The surface this nanobody covers is a largely hydrophobic patch of β-strands and adjoining loops, rich in leucine, proline and phenylalanine, with a few polar and charged side chains among them. It belongs to a DUF6299 domain-containing protein from Streptomyces.

The target sequence, possibly one domain of the full protein, is: MTETVTVDAPARLAADGNVTVSGTYRCADSKGPTFVSSSIGQKDSTNRYAIGGTVAECDGKVHRWENKSKPAPATLKRGKADVEATIVELRPMEGLGGLPLPHFHAALKKNVTLSKA

The starting nanobody is: DVQLVESGGGLVQAGGSLRVSCAASGRDTSFNMMGWFRQAPGKEREFVAAILISLDKTYYADSVKGRFTISRDSAKNTVYLQMNSLKPEDTAVYYCAASQRTSPDVDSVEDFFDYWGQGTQVTVSS

Structure prediction before any mutation:
Amino acid sequence: MTETVTVDAPARLAADGNVTVSGTYRCADSKGPTFVSSSIGQKDSTNRYAIGGTVAECDGKVHRWENKSKPAPATLKRGKADVEATIVELRPMEGLGGLPLPHFHAALKKNVTLSKA
Amino acid sequence: DVQLVESGGGLVQAGGSLRVSCAASGRDTSFNMMGWFRQAPGKEREFVAAILISLDKTYYADSVKGRFTISRDSAKNTVYLQMNSLKPEDTAVYYCAASQRTSPDVDSVEDFFDYWGQGTQVTVSS
């Protein structure tokens, strides 16, 4: 079974500064809370901006994800960007204060255009 | 190679505050988790606080909740621990730790962290 995450092109930048990224995912055999996380960056900036998180259902079927967030400070511009998306599961570890440890099911980095929403 | 360098430790009166920092440098500083552990004399090293970077989630040991705040500056690859309302029981060497692991297939939480700083001493006088 191949676990995957994809990123749609383009990503969207709204007039109010909200960024929307989206795509598809498929995962299986999750034992704990699982999320599609994403971040976006542009070559003119050293910063990467986290764009929300979607709760993932790891049932072996393809689902869509969409993350929306307003980065602060908002320095993103329309044009070339790159999105990183991951499927990350949080697994609790006994005896250590409840610190969950991540298990990554899939990851993708993709160049996209950040377009007018 | 990756290096973690702590700074900001020192002597402080009970009830006071202190901020320690951990700067990461090296060829690949793409960590999945960064955090702080501490070791008091004669005790085992214990978890204090961590950030799960991909989800921007923070976690705290019960003994420090509400008093300590972990934060991160991604542009500088730096993690901070703001320690408020300090108690003599907080006296310890504080270690920065980081992980690039993608699976929690380890025997203990400490084993998840492959990179460790040399530690910075925090002493809280009564």

Every structure and binding effect here is a computational prediction, with no experimental measurement behind it. Each variant is made from, and compared with, the best design so far, called the parent. Residues are numbered sequentially along each chain, not by an antibody scheme, and mutations are always in the binder.

## Lysine at 104

What does Pro104→Lys do in CDR3? It is expected to reduce affinity sharply. The proline rests against the target's Arg91, Leu101 and His103, while the lysine variant cannot be placed reliably on the target. A long, positive side chain may be hard to accommodate beside that arginine.

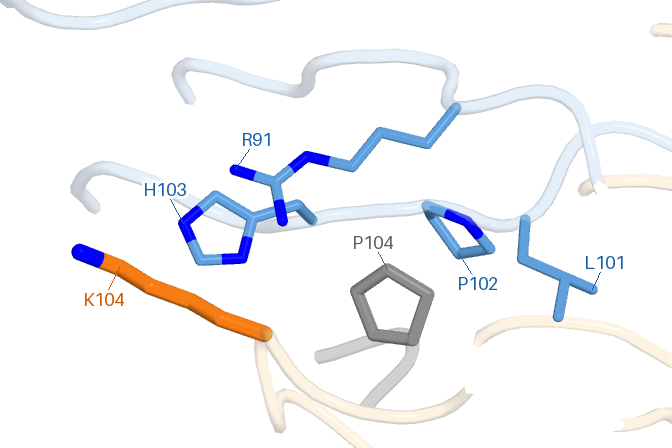
Pro104→Lys overlaid on the parent's pose near target Arg91, Leu101 and His103, with the old side chain gray, the new one orange and target residues blue. In every panel, a dashed line is a polar contact in that particular model; the text goes by what most predictions agree on, which may be fewer bonds.

## Leucine at 59

How does Tyr59→Leu fare in CDR2? Affinity is expected to stay about the same, and the parent stays. Tyrosine touches target Leu99 and Pro100, whereas leucine reaches only Pro100. Binder Val109 also loses target Met93, so these contacts seem to be dispensable here.

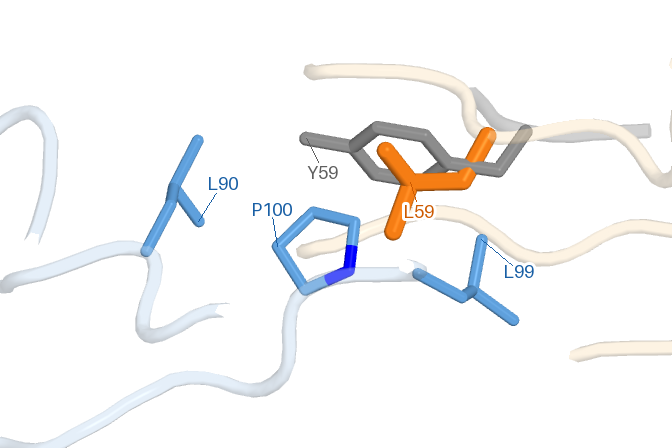
Tyr59→Leu with target Leu90, Leu99 and Pro100.

## Histidine at 33

What follows from Met33→His in CDR1? A large reduction in affinity is expected. Methionine lies against target Leu99, and with histidine no dependable binding pose emerges. A rigid, polar ring is probably a poor substitute for a flexible, oily chain at this spot.

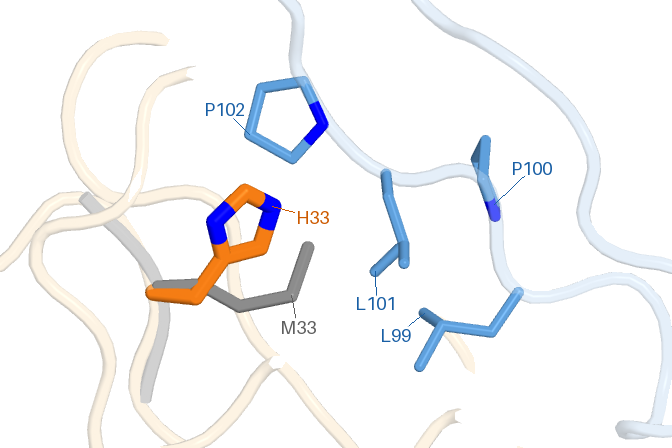
Met33→His overlaid on the parent's pose near target Leu99, Pro100, Leu101 and Pro102.

## Isoleucine at 112

What is the effect of Phe112→Ile in CDR3? It is expected to reduce affinity greatly. The phenylalanine ring covers target Leu101 and Pro102, and without it the model finds no convincing arrangement of the complex. Isoleucine is hydrophobic too, which suggests that size or shape matters.

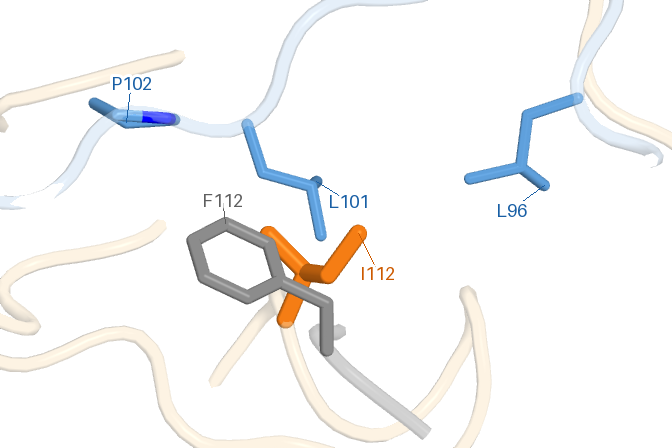
Phe112→Ile with target Leu96, Leu101 and Pro102.

## Tyrosine at 57

Does Lys57→Tyr in CDR2 make a difference? Little change in affinity is expected, so lysine stays. Both side chains lean on target Leu90. Elsewhere, binder Met33 picks up target Pro102, and target Met93 trades binder Val109 for binder Pro104, with no evident net benefit.

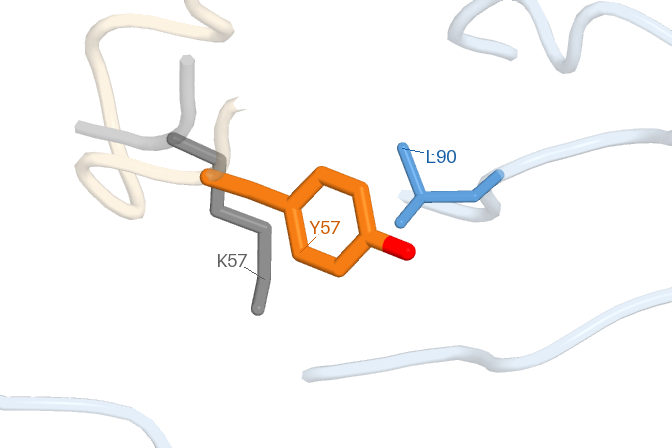
Lys57→Tyr with target Leu90.

## Arginine at 30, isoleucine at 52

What happens when Ser30→Arg in CDR1 joins Leu52→Ile in CDR2? The pair is expected to enhance affinity, and this variant becomes the parent. Serine has no steady partner, but arginine forms a salt bridge with target Glu84, despite lying near the target's positive Arg48 and Lys109. Isoleucine keeps leucine's contact with target Pro102 and gives up Leu90. The salt bridge is a plausible source of the gain, but neither mutation is tested alone.

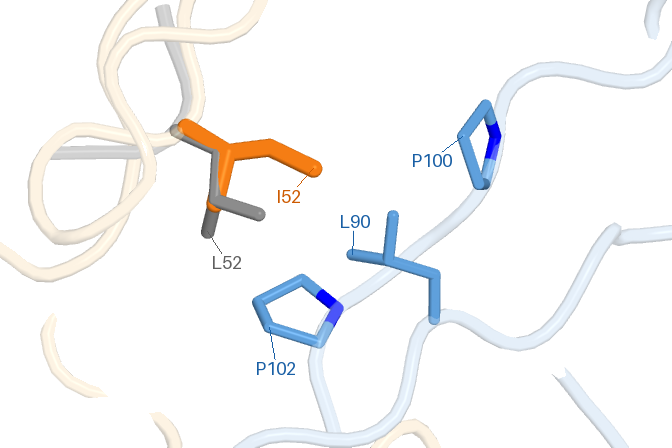
Leu52→Ile with target Leu90, Pro100 and Pro102.

## Phenylalanine at 55

Where does Leu55→Phe in CDR2 lead? Expected affinity falls. The ring keeps leucine's contacts with target Phe35, Val88 and Leu90 and adds Ser37. However, binder Lys57 loses target Phe35 and Leu90, and binder Met33 loses target Leu99. The extra bulk may come at the expense of packing elsewhere.

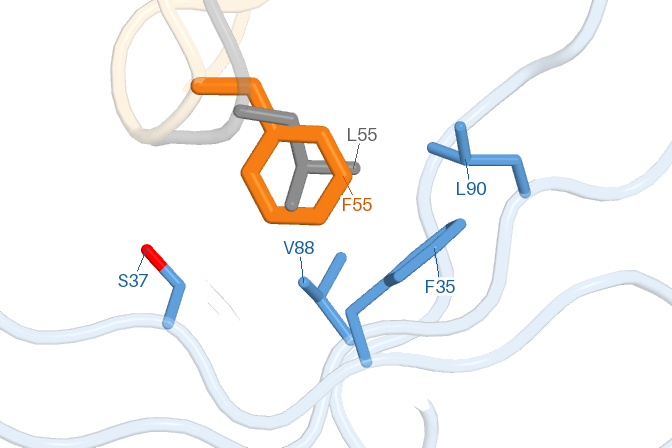
Leu55→Phe with target Phe35, Ser37, Val88 and Leu90.

## Tyrosines at 54 and 104

How do Ser54→Tyr in CDR2 and Pro104→Tyr in CDR3 work together? They are expected to reduce affinity substantially. Ser54 only grazes the target, while Tyr54 makes a backbone hydrogen bond to target Ser37 and reaches its Ser39, Arg48 and Ala50. Tyr104 keeps the proline's partners. These richer contacts do not explain the loss, and neither tyrosine can be singled out.

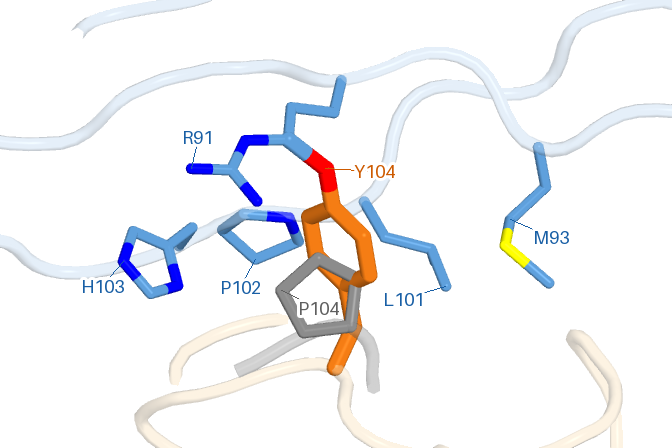
Pro104→Tyr with target Arg91, Met93, Leu101 and His103.

## Glycine at 104, lysine at 108

What comes of combining Pro104→Gly and Ser108→Lys in CDR3? This variant is expected to reduce affinity. Glycine makes a backbone hydrogen bond with target Pro102 but abandons the packing against Arg91, Leu101 and His103. Position 108 stays marginal, brushing target Met93 instead of Leu96. Lost packing or a floppier loop could be responsible, though the lysine may contribute.

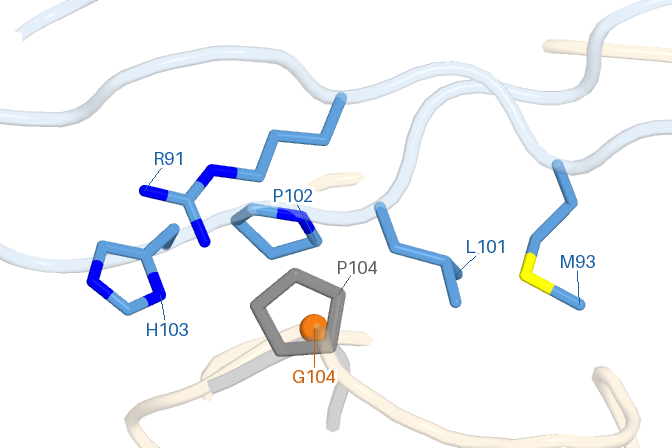
Pro104→Gly with target Arg91, Leu101, Pro102 and His103.

## Alanine at 104

And what about Pro104→Ala? It is expected to enhance affinity and is carried forward. Alanine preserves the contacts with target Arg91, Leu101 and His103 and adds a backbone hydrogen bond to His103. Next door, binder Asp105 gains a salt bridge with target Arg91. Removing the proline ring frees a backbone NH and may let the loop settle, while a methyl group remains for packing.

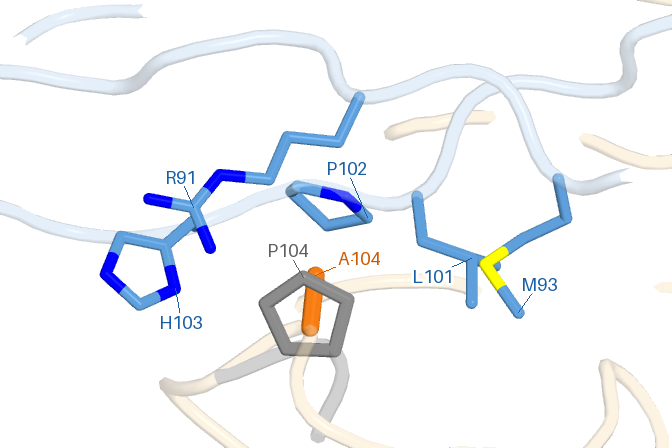
Pro104→Ala with target Arg91, Leu101 and His103.

## Isoleucine at 54

What does Ser54→Ile bring to CDR2? Affinity is expected to rise, making this the new parent. In the preceding design, serine already has a backbone hydrogen bond to target Ser37. Isoleucine keeps it and adds contacts with target Thr86 and Phe104, probably filling space that serine leaves open. Binder Met33 also gains target Pro102, and binder Ile52 gains target Leu90.

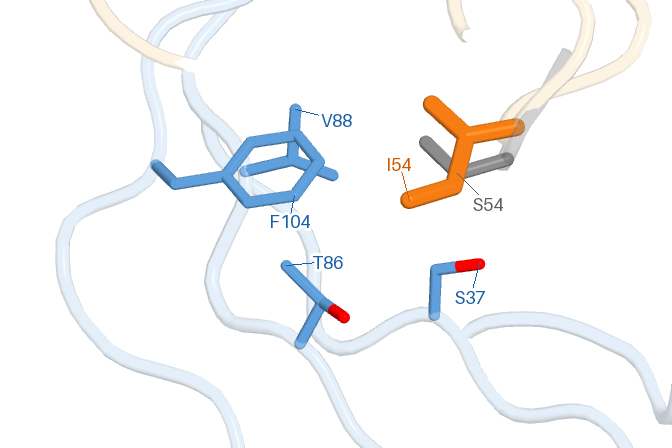
Ser54→Ile with target Ser37, Thr86, Val88 and Phe104.

## Arginine at 52, isoleucine at 102

How does the binder respond to Ile52→Arg in CDR2 with Thr102→Ile in CDR3? The expected reduction in affinity is severe, and no trustworthy pose is found. In the parent, Ile52 nestles among target Leu90, Pro100 and Pro102, while Thr102 lies against target Phe104 and hydrogen-bonds to it backbone to backbone. Burying a charge among those nonpolar residues is likely costly, but the two effects cannot be separated.

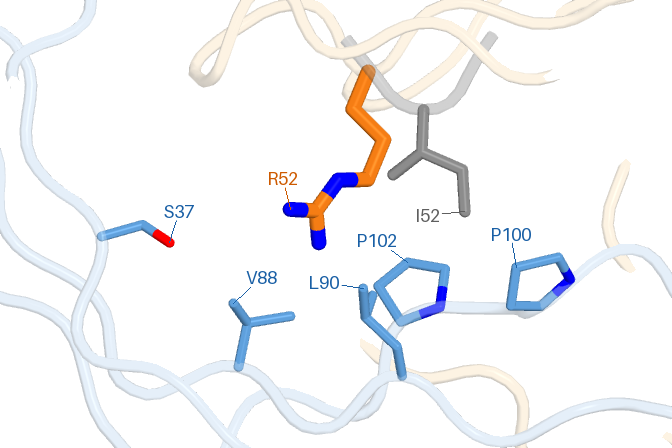
Ile52→Arg with target Leu90, Pro100 and Pro102.

## Glutamate at 55

What does Leu55→Glu change? Affinity is expected to be roughly unchanged, and leucine is retained. Glutamate still touches target Phe35 and Val88, loses Leu90 and hydrogen-bonds to Ser37. Binder Ile54 meanwhile exchanges its own hydrogen bond to target Ser37 for packing against Ser37 and Val88. The gains and losses appear to cancel.

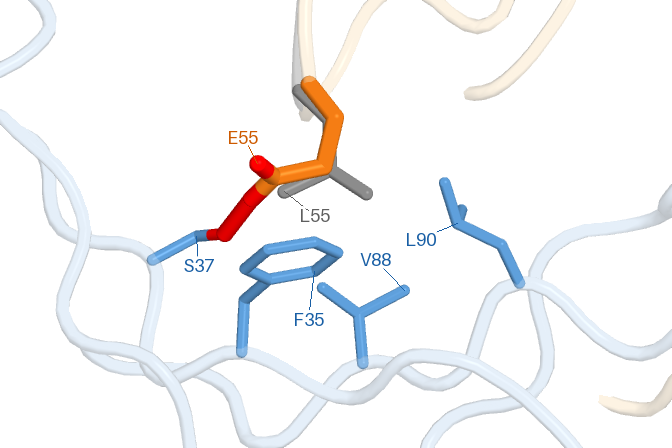
Leu55→Glu with target Phe35, Ser37, Val88 and Leu90.

## Methionine at 55, proline at 104

What if Leu55→Met is paired with Ala104→Pro? Together they are expected to reduce affinity. Methionine keeps leucine's partners, but proline lacks alanine's hydrogen bond to target His103. Binder Ile52 also loses target Leu90 and Pro100, and binder Ile54 loses its hydrogen bond to target Ser37. The result fits the earlier preference for alanine over proline, although methionine may share the cost.

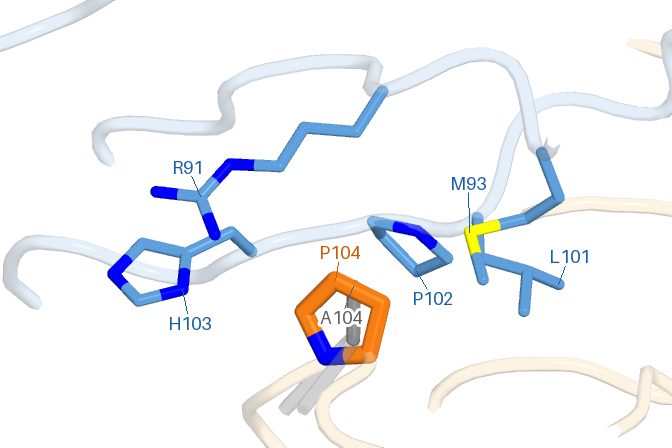
Ala104→Pro with target Arg91, Leu101 and His103.

## Leucine at 112

How does Phe112→Leu compare with the parent? It is expected to reduce affinity markedly. The parent's ring spans target Leu101 and Pro102, whereas the leucine variant has no well-defined docking position. Moving the branch point relative to isoleucine does not seem to make up for the missing ring.

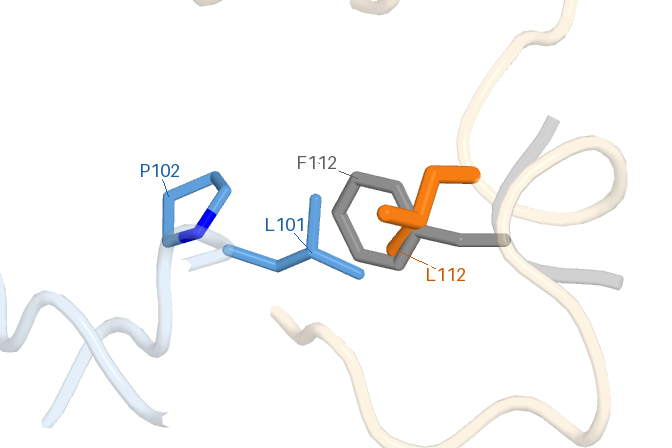
Phe112→Leu with target Leu101 and Pro102.

## Isoleucine at 55, glutamate at 112

What results from Leu55→Ile together with Phe112→Glu? Expected affinity drops steeply. Ile55 holds target Leu90 but loses Phe35 and Val88, and Glu112 holds target Leu101 but loses Pro102. Binder Met33 and Ile52 also let go of target Pro102. A charge on this hydrophobic stretch is a likely liability, though both sites lose packing.

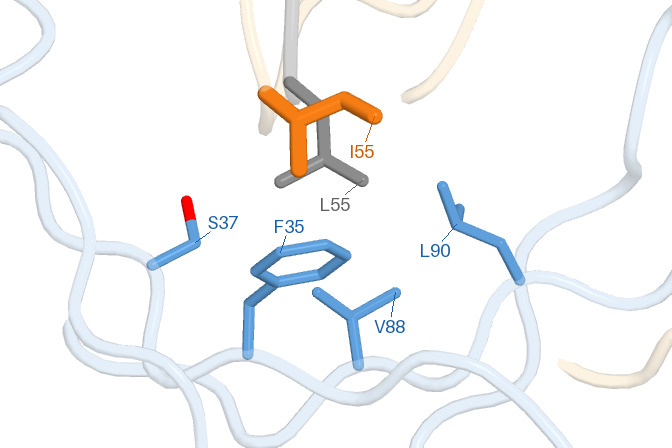
Leu55→Ile with target Phe35, Ser37, Val88 and Leu90.

## Alanine at 32

What does Asn32→Ala do in CDR1? It is expected to reduce affinity. Both residues touch target Phe104, so the contacts offer no clear explanation. Asparagine might cover the ring more fully or help to shape its own loop.

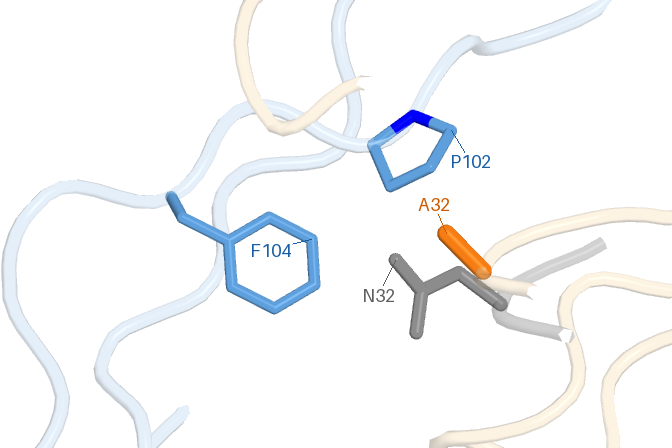
Asn32→Ala with target Pro102 and Phe104.

## Isoleucine at 112 in the current parent

How does Phe112→Ile behave in this background? It is again expected to reduce affinity, though by less than before. This time a pose is found, with isoleucine touching target Leu101 but missing Pro102. Binder Met33 loses target Leu101, and new contacts from binder Ala50 to target Leu99 and binder Val106 to target Met93 apparently fail to compensate.

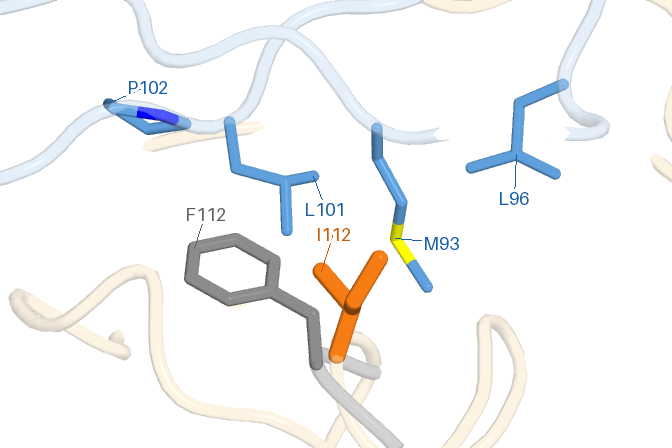
Phe112→Ile with target Met93, Leu96, Leu101 and Pro102.

## What this target wants

The best design carries Ser30→Arg, Leu52→Ile, Ser54→Ile and Pro104→Ala. It is expected to enhance affinity greatly over the starting nanobody, and its interface is modelled with confidence.

Its sequence is: DVQLVESGGGLVQAGGSLRVSCAASGRDTRFNMMGWFRQAPGKEREFVAAIIIILDKTYYADSVKGRFTISRDSAKNTVYLQMNSLKPEDTAVYYCAASQRTSADVDSVEDFFDYWGQGTQVTVSS

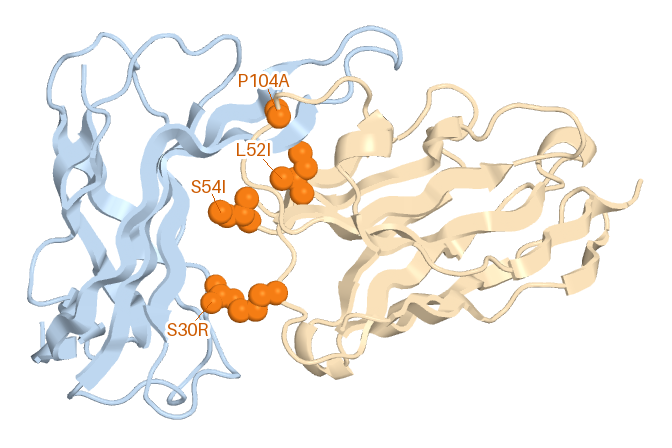
The final complex, with the target pale blue, the binder pale orange and side chains that differ from the start as orange spheres.

The predictions favor hydrophobic cover for the target's stretch from Leu99 to Pro102, supplied by binder Met33, Ile52 and Phe112. Position 112 prefers its aromatic ring to smaller aliphatic chains, and position 33 prefers methionine to histidine. Around target Phe104, the favored arrangement keeps binder Asn32 and Thr102 and places isoleucine at 54.

At binder position 104, the predictions favor alanine, which is small, still packs and allows a backbone hydrogen bond to target His103. The favored design also has salt bridges from binder Arg30 to target Glu84 and from binder Asp105 to target Arg91, though neither is tested in isolation.

Binder positions 55, 57 and 59 each tolerate a substitution without a predicted gain. The changes to avoid include phenylalanine at 55, lysine at 104 and, on the evidence of paired mutations only, charges at 52 or 112. Extra contacts alone do not guarantee higher predicted affinity, and the favored additions are those that leave the hydrophobic center of the interface intact.